Antibody variants against an EexN family lipoprotein

The target is an EexN family lipoprotein from Enterobacterales: MTLNTRAVVSPLLILSLLALGGCEEKKTEQWYMAHHDELIQDYADCLQTQTFSSERCIPVVNAAKRSKHEPDVAAGIKHVKMEYLQRKTQPENPTS

The starting antibody Fv, with its heavy chain (HC) and light chain (LC) each numbered sequentially: VH: QVQLQESGPGLVKPSQTLSLTCSFSGFTEKNDLDRYGWIRQPSGKGLEWLAYISWNDDKDYNPSLKSRLTISKDTSKNQVSLKITSVTAADTAVYFCARAFLGFINYWGQGTLVTVSS VL: DIQMTQSTSSLSASVGDRVTITCRASQRIDDDLAWYQQKPGKAVKLLIYYASILYSGVPSRFSGSGSGTDYTLTISSLQQEDFATYFCQQASSDPTTFGQGTKLEIK

Folding the sequences together gives this model.
Amino acid sequence: MTLNTRAVVSPLLILSLLALGGCEEKKTEQWYMAHHDELIQDYADCLQTQTFSSERCIPVVNAAKRSKHEPDVAAGIKHVKMEYLQRKTQPENPTS
Amino acid sequence: QVQLQESGPGLVKPSQTLSLTCSFSGFTEKNDLDRYGWIRQPSGKGLEWLAYISWNDDKDYNPSLKSRLTISKDTSKNQVSLKITSVTAADTAVYFCARAFLGFINYWGQGTLVTVSS
Amino acid sequence: DIQMTQSTSSLSASVGDRVTITCRASQRIDDDLAWYQQKPGKAVKLLIYYASILYSGVPSRFSGSGSGTDYTLTISSLQQEDFATYFCQQASSDPTTFGQGTKLEIK
């Protein structure tokens, strides 16, 4: 009986690598509604990248909409929107 | 410069479908934050929002009119279209194409009058 | 739906006057408010957004203020080109809604 010396990736090794790669907690809409600092921070990032419809940003935008009556979310989202709009709505670019 | 131009039929008979097209220029960026849509103003009355569509085909309709409205876009032609079915005299208005950013309308067309009359 | 009320439908004023136009929301809108200028035969222009932020290219004589339900557009020194109809808009809740407008006429 001849032994095959070719490298074979063990099913257990593959499962271990998948388990490590899959351990990161997914941030859902409900998660963001319980984590307002992260909601506001990621909302600002989604504004900067202009990707509200992306898989990453949909839960952020939805959580912001559902939480807008809460004082800290209202103030935080207002602040990041105002900063973004002030930068974005300046049509005359200064010559530098 | 961003420019928006409405095109419409002028006159539509009751019970027919009103079709409007907005052509826009001066923007080509891929941007989910911009919404394109329609606002109308009946003579001597206030403005009424009808619908928005985003670059990624996300659509919003005024709930009071949703059953009669269809918004669509053709990004290769830089066009947004609105259909209103089963029109009545109450649909007589100036129709504006609009581009909104975070809920605020930064660009408007000049408006096109549509009259619903027998 | 949030109703937006502009209690004054028209104002008469002279060039150089300070003009104030008011807008009231039927419920709190948290500064999600814009002001627009409409002239016959011209595209509507955004003046003020987020209650108080001047849109780029808009003259500094325009300003916005207010909070909660009560908002104000002020023109500090009225110019001849400012005769128009002015609308407020709330963007806090769907559907977005508008005031009925205030027509500013020269006297």

Every structure and every change in binding described here is a computed prediction, and none has been measured.

What happens when HC p.Phe101Glu and LC p.Ser92Tyr are made together? HC Phe101 rests against target Tyr84, Leu85 and Lys88, and the LC Ser92 backbone hydrogen-bonds to target Lys68. The pair comes out ahead in the prediction and becomes the working design. HC Glu101 still touches Leu85 and forms a salt bridge with Lys88, while LC Tyr92 only grazes Lys68. Charge pairing is a plausible reason, though the two edits cannot be separated here.

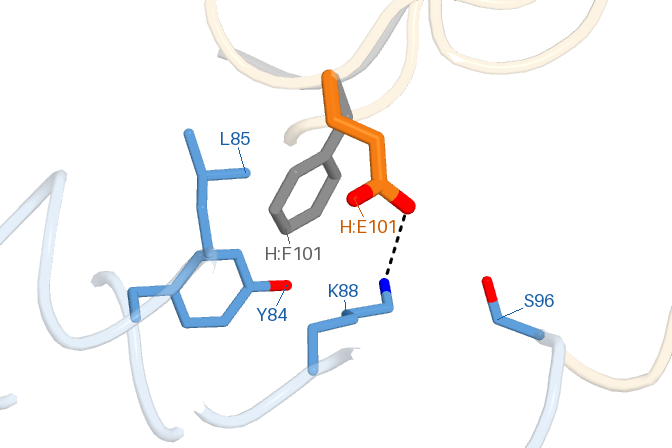
HC p.Phe101Glu near target Tyr84, Leu85 and Lys88, with the old side chain gray, the new one orange and target residues blue. Each close-up shows one of several predicted models, with close polar atoms joined by dashes; the description keeps to bonds found in a majority of the models.

How do HC p.Gly26Asp and HC p.Arg99Asp fare? HC Gly26 has no lasting target contact, and HC Arg99 lies near the similarly charged target Lys88. This design is expected to reduce affinity and is dropped. Neither aspartate engages the target, and HC Asn56 loses its hydrogen bond to target Ser53. Relieving repulsion should help, so the original residues may matter for loop shape.

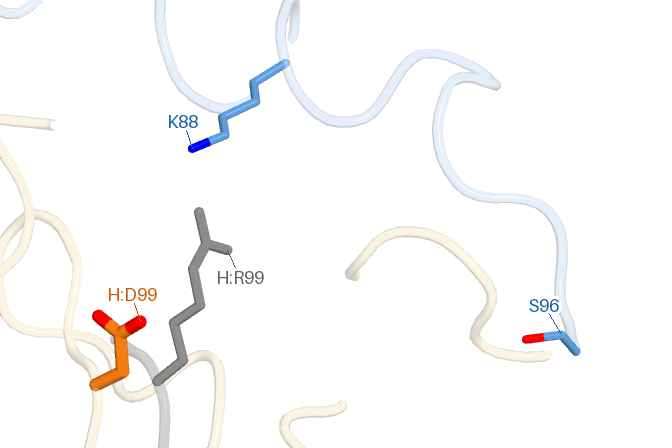
HC p.Arg99Asp with target Lys88 and Ser96.

What does LC p.Asp30Gly do? The aspartate brushes target Ala74 and Lys78. Predicted binding stays about level, so the working design stands. Glycine loses those contacts, which were probably too faint to matter, and HC Glu29 gains a hydrogen bond to target Gln50.

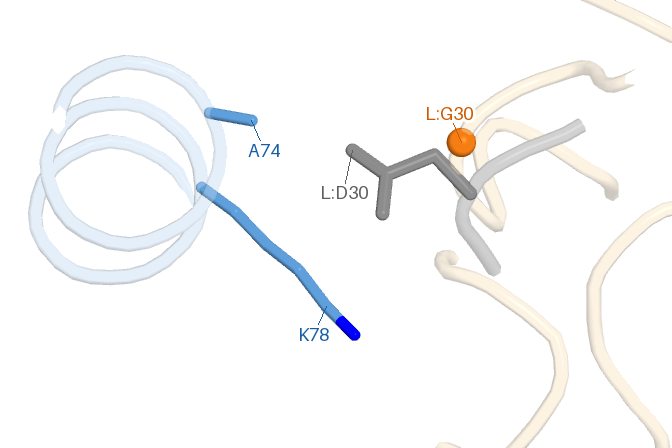
LC p.Asp30Gly with target Ala74 and Lys78.

What about HC p.Leu102Gly with LC p.Ser56Asn? HC Leu102 nestles among target Leu47, Lys81, Tyr84 and Leu85, and LC Ser56 touches target Thr89. The prediction hardly changes, and neither edit is kept. LC Asn56 still meets Thr89, but the glycine loses the leucine's packing. The antibody shifts, bringing HC Leu33 against Lys81 and Leu85 and HC Asp58 into a salt bridge with target Lys65, which may compensate.

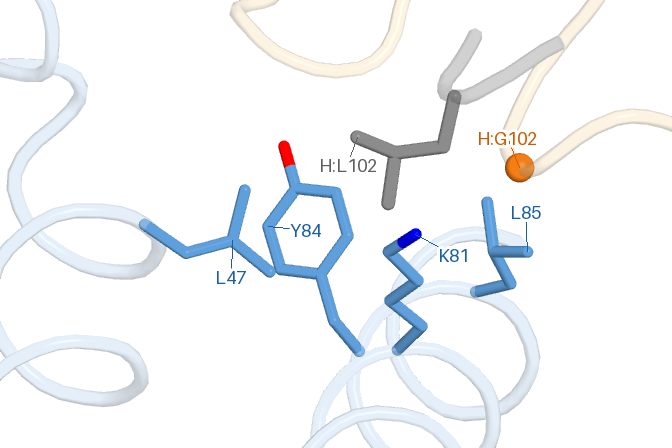
HC p.Leu102Gly with target Leu47, Lys81, Tyr84 and Leu85.

How does the interface respond to LC p.Tyr50Trp? The tyrosine lies along a target helix, touching Lys78, Lys81, Met82 and Leu85. This design comes out far behind in the prediction. Tryptophan touches the same residues, while HC Asp32 parts from target Thr51 and HC Asn56 loses its bond to target Ser53. These contacts do not explain so large a drop; perhaps the bigger ring fits poorly.

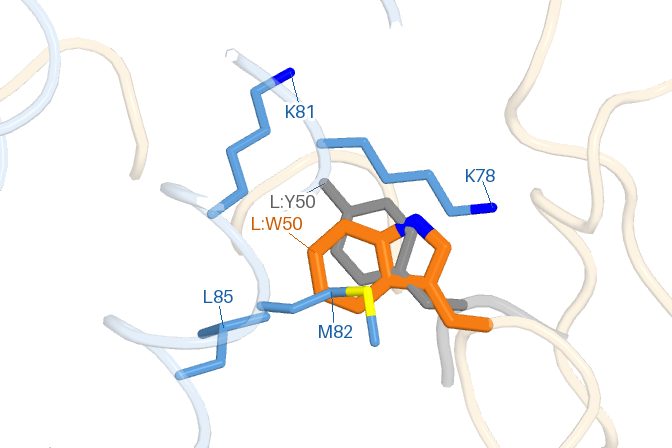
LC p.Tyr50Trp with target Lys78, Lys81, Met82 and Leu85.

What follows from HC p.Leu33Asp and HC p.Asn56Ser? HC Leu33 sits against target Leu47, Gln50, Phe52 and Tyr84, and HC Asn56 hydrogen-bonds to target Ser53. Reduced affinity is expected, and the working design stays. The aspartate retains only Phe52, and the serine makes no stable contact. A charge in this largely hydrophobic patch is probably costly, though either edit could contribute.

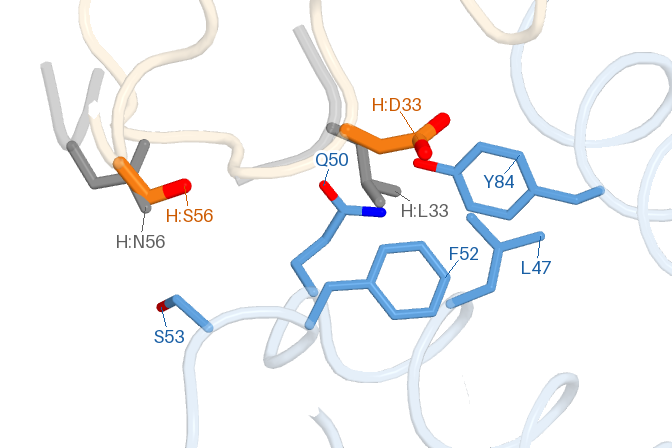
HC p.Leu33Asp and HC p.Asn56Ser with target Leu47, Gln50, Phe52, Ser53 and Tyr84.

What if HC p.Asn31Ser accompanies HC p.Asp32Ser? HC Asn31 touches target Gln50. HC Asp32 lies along the target loop from Thr51 to Ser53, hydrogen-bonding to its backbone and to the Ser53 side chain. In the prediction, the pair falls behind. HC Ser31 hydrogen-bonds to Gln50, but HC Ser32 only skims the loop. A lone hydroxyl probably cannot replace a carboxylate that accepts several hydrogen bonds at once.

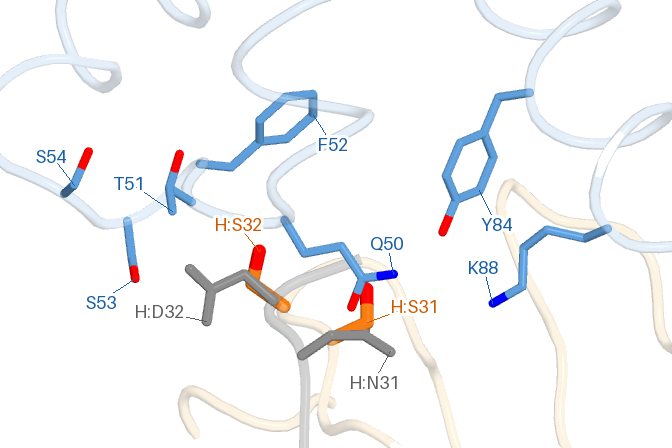
HC p.Asn31Ser and HC p.Asp32Ser with the target loop from Gln50 to Ser54.

Where do HC p.Phe27Ile and LC p.Ile53Pro lead? HC Phe27 has no regular partner on the target, while LC Ile53 touches target Met82 and Gln86. Expected affinity is much the same, and the edits are set aside. Proline keeps Met82, and HC Asn31 gains a hydrogen bond to target Gln50. The Gln86 contact therefore seems dispensable.

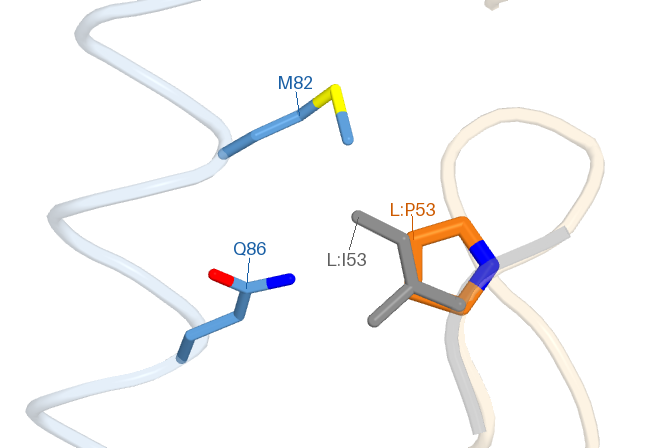
LC p.Ile53Pro with target Met82 and Gln86.

How does HC p.Phe27Tyr with HC p.Arg99Gly compare? HC Phe27 is outside the contact surface, and HC Arg99 neighbors target Lys88. The prediction puts this pair behind the working design. Neither new residue engages the target; HC Leu33 parts from target Gln50, and HC Asn56 loses its bond to target Ser53. Both Arg99 replacements trail, suggesting a structural role, although neither is made alone.

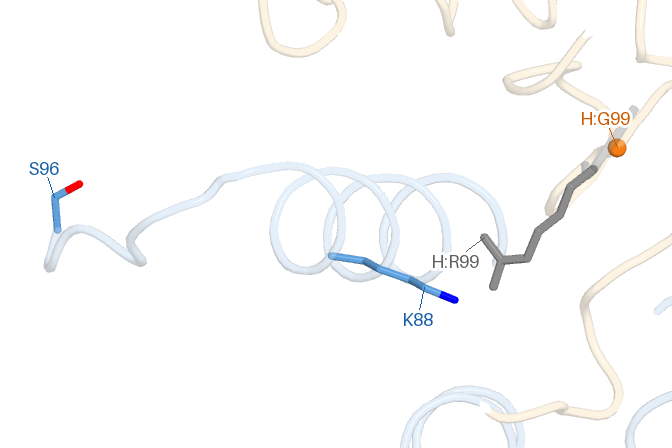
HC p.Arg99Gly with target Lys88 and Ser96.

What comes of HC p.Asn31Gln and HC p.Leu33Gly? Both original residues touch target Gln50, and the leucine also meets target Leu47, Phe52 and Tyr84. The edits are expected to reduce affinity and are not kept. HC Gln31 keeps Gln50 and hydrogen-bonds to target Lys88, while HC Gly33 offers only a backbone bond to Gln50. As with aspartate at HC 33, lost hydrophobic packing is the likely cost.

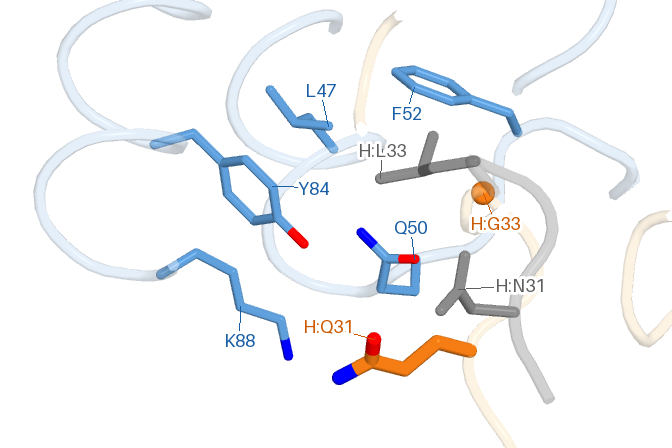
HC p.Asn31Gln and HC p.Leu33Gly with target Leu47, Gln50, Phe52, Tyr84 and Lys88.

And HC p.Asn31Tyr with HC p.Phe104Glu? HC Asn31 contacts target Gln50, and HC Phe104 leans on target Leu85. This design also comes out behind in the prediction. The tyrosine reaches target Leu47, the glutamate scarcely meets Leu85, and the antibody shifts, taking HC Asp32 off target Thr51 and Phe52. Either added bulk beside the target loop or charge beside Leu85 could be responsible.

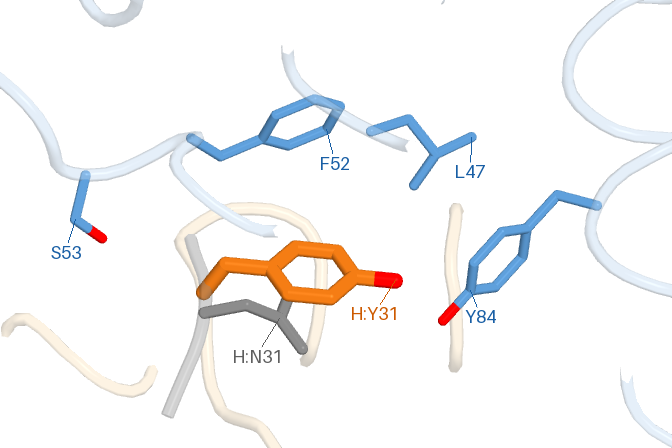
HC p.Asn31Tyr with target Leu47, Phe52, Ser53 and Tyr84, the old binder superimposed on the new pose.

What is the effect of HC p.Asn106Phe? The asparagine makes no persistent contact with the target. This edit is expected to enhance affinity, and it joins the working design. The new ring settles against target Leu85 and Thr89. Since it is the only edit, the gain belongs to it, probably because it covers more of the helix's nonpolar surface.

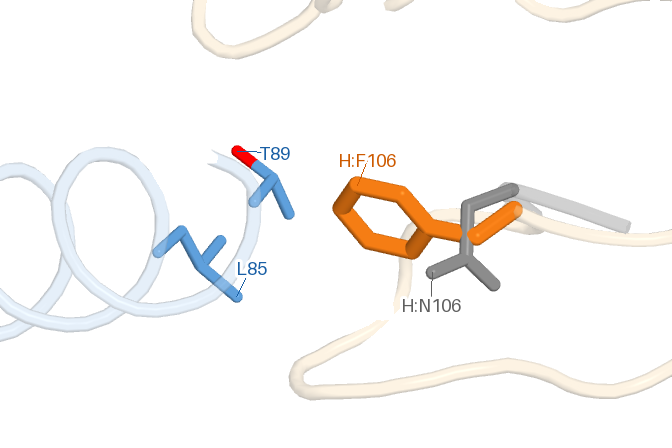
HC p.Asn106Phe with target Leu85 and Thr89.

What do HC p.Glu101Phe and HC p.Phe106Pro bring? HC Glu101 touches target Leu85, hydrogen-bonds to target Tyr84 and pairs with target Lys88, while HC Phe106 covers target Leu85 and Thr89. The design lands behind in the prediction, so Glu101 and Phe106 stay. The restored HC Phe101 touches Lys88 and Thr89 without the polar bonds, and proline holds no contact. Both losses probably count.

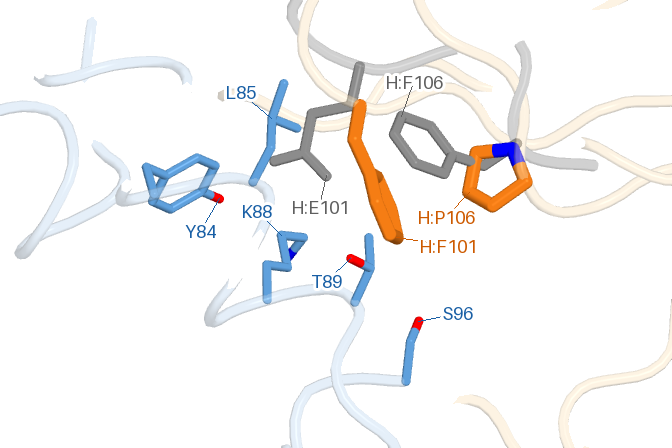
HC p.Glu101Phe and HC p.Phe106Pro with target Tyr84, Leu85, Lys88 and Thr89.

How do HC p.Asp34Ile and HC p.Asn56His turn out? HC Asp34 grazes target Lys88, and HC Asn56 hydrogen-bonds to target Ser53. The pair comes out ahead in the prediction, and both enter the working design. Isoleucine has no lasting target contact, histidine only brushes Ser53, and LC Tyr49 gains a hydrogen bond to target Thr89. Contacts at the edited sites do not explain the gain.

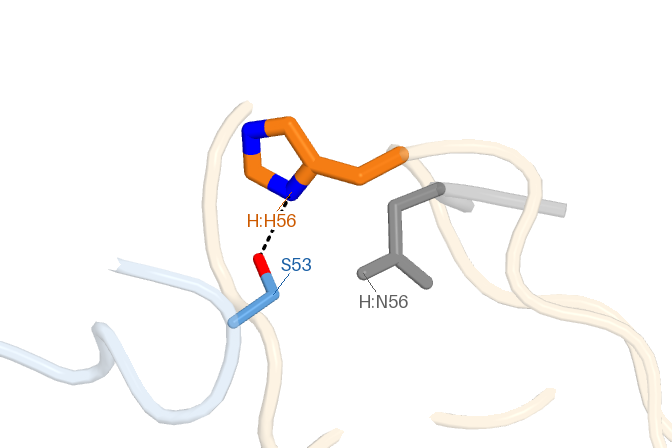
HC p.Asn56His with target Ser53.

What happens with LC p.Tyr49Gly and LC p.Tyr50Lys? LC Tyr49, a framework residue, touches target Leu85 and hydrogen-bonds to target Thr89; LC Tyr50 spans target Lys78, Lys81, Met82 and Leu85. The pair is expected to reduce affinity and is left out. Glycine loses contact, and lysine keeps only Met82 and Leu85. New contacts elsewhere, including a salt bridge from LC Asp32 to Lys81, apparently cannot make up for the two rings.

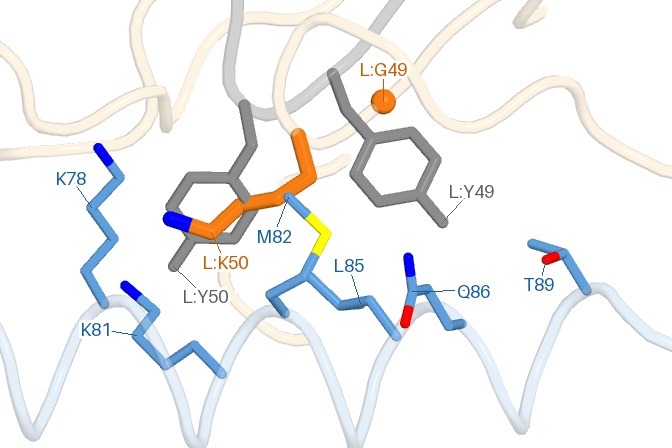
LC p.Tyr49Gly and LC p.Tyr50Lys with target Lys78, Lys81, Met82, Leu85 and Thr89.

The best design overall carries HC p.Asp34Ile, HC p.Asn56His, HC p.Phe101Glu, HC p.Asn106Phe and LC p.Ser92Tyr. It comes out far ahead of the start in the prediction, with a confidently modelled interface.

Its sequence is: VH: QVQLQESGPGLVKPSQTLSLTCSFSGFTEKNDLIRYGWIRQPSGKGLEWLAYISWHDDKDYNPSLKSRLTISKDTSKNQVSLKITSVTAADTAVYFCARAELGFIFYWGQGTLVTVSS VL: DIQMTQSTSSLSASVGDRVTITCRASQRIDDDLAWYQQKPGKAVKLLIYYASILYSGVPSRFSGSGSGTDYTLTISSLQQEDFATYFCQQAYSDPTTFGQGTKLEIK

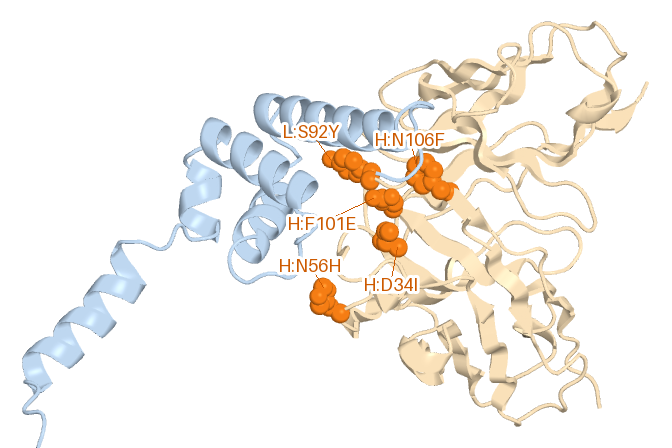
The whole final complex, with the target pale blue, the binder pale orange and side chains that differ from the start as orange spheres.

What does this target want from a binder? Along its helix from Lys78 to Thr89, the predictions favor aromatic side chains around Leu85, supplied by LC Tyr49, LC Tyr50, HC Phe104 and HC Phe106. Acidic residues meet the flanking lysines: HC Glu101 pairs with target Lys88, and LC Asp31, never varied, with target Lys78. At the target loop from Gln50 to Ser53, the predictions favor a hydrogen-bonding aspartate at HC 32 and a hydrophobic leucine at HC 33.

They disfavor tryptophan at LC 50 most sharply. On the evidence of paired edits, they also argue against aspartate or glycine at HC 33, serine at HC 32, removing those aromatic residues around Leu85, and replacing HC Arg99. LC 30, LC 53 and even the well-packed HC 102 appear more tolerant.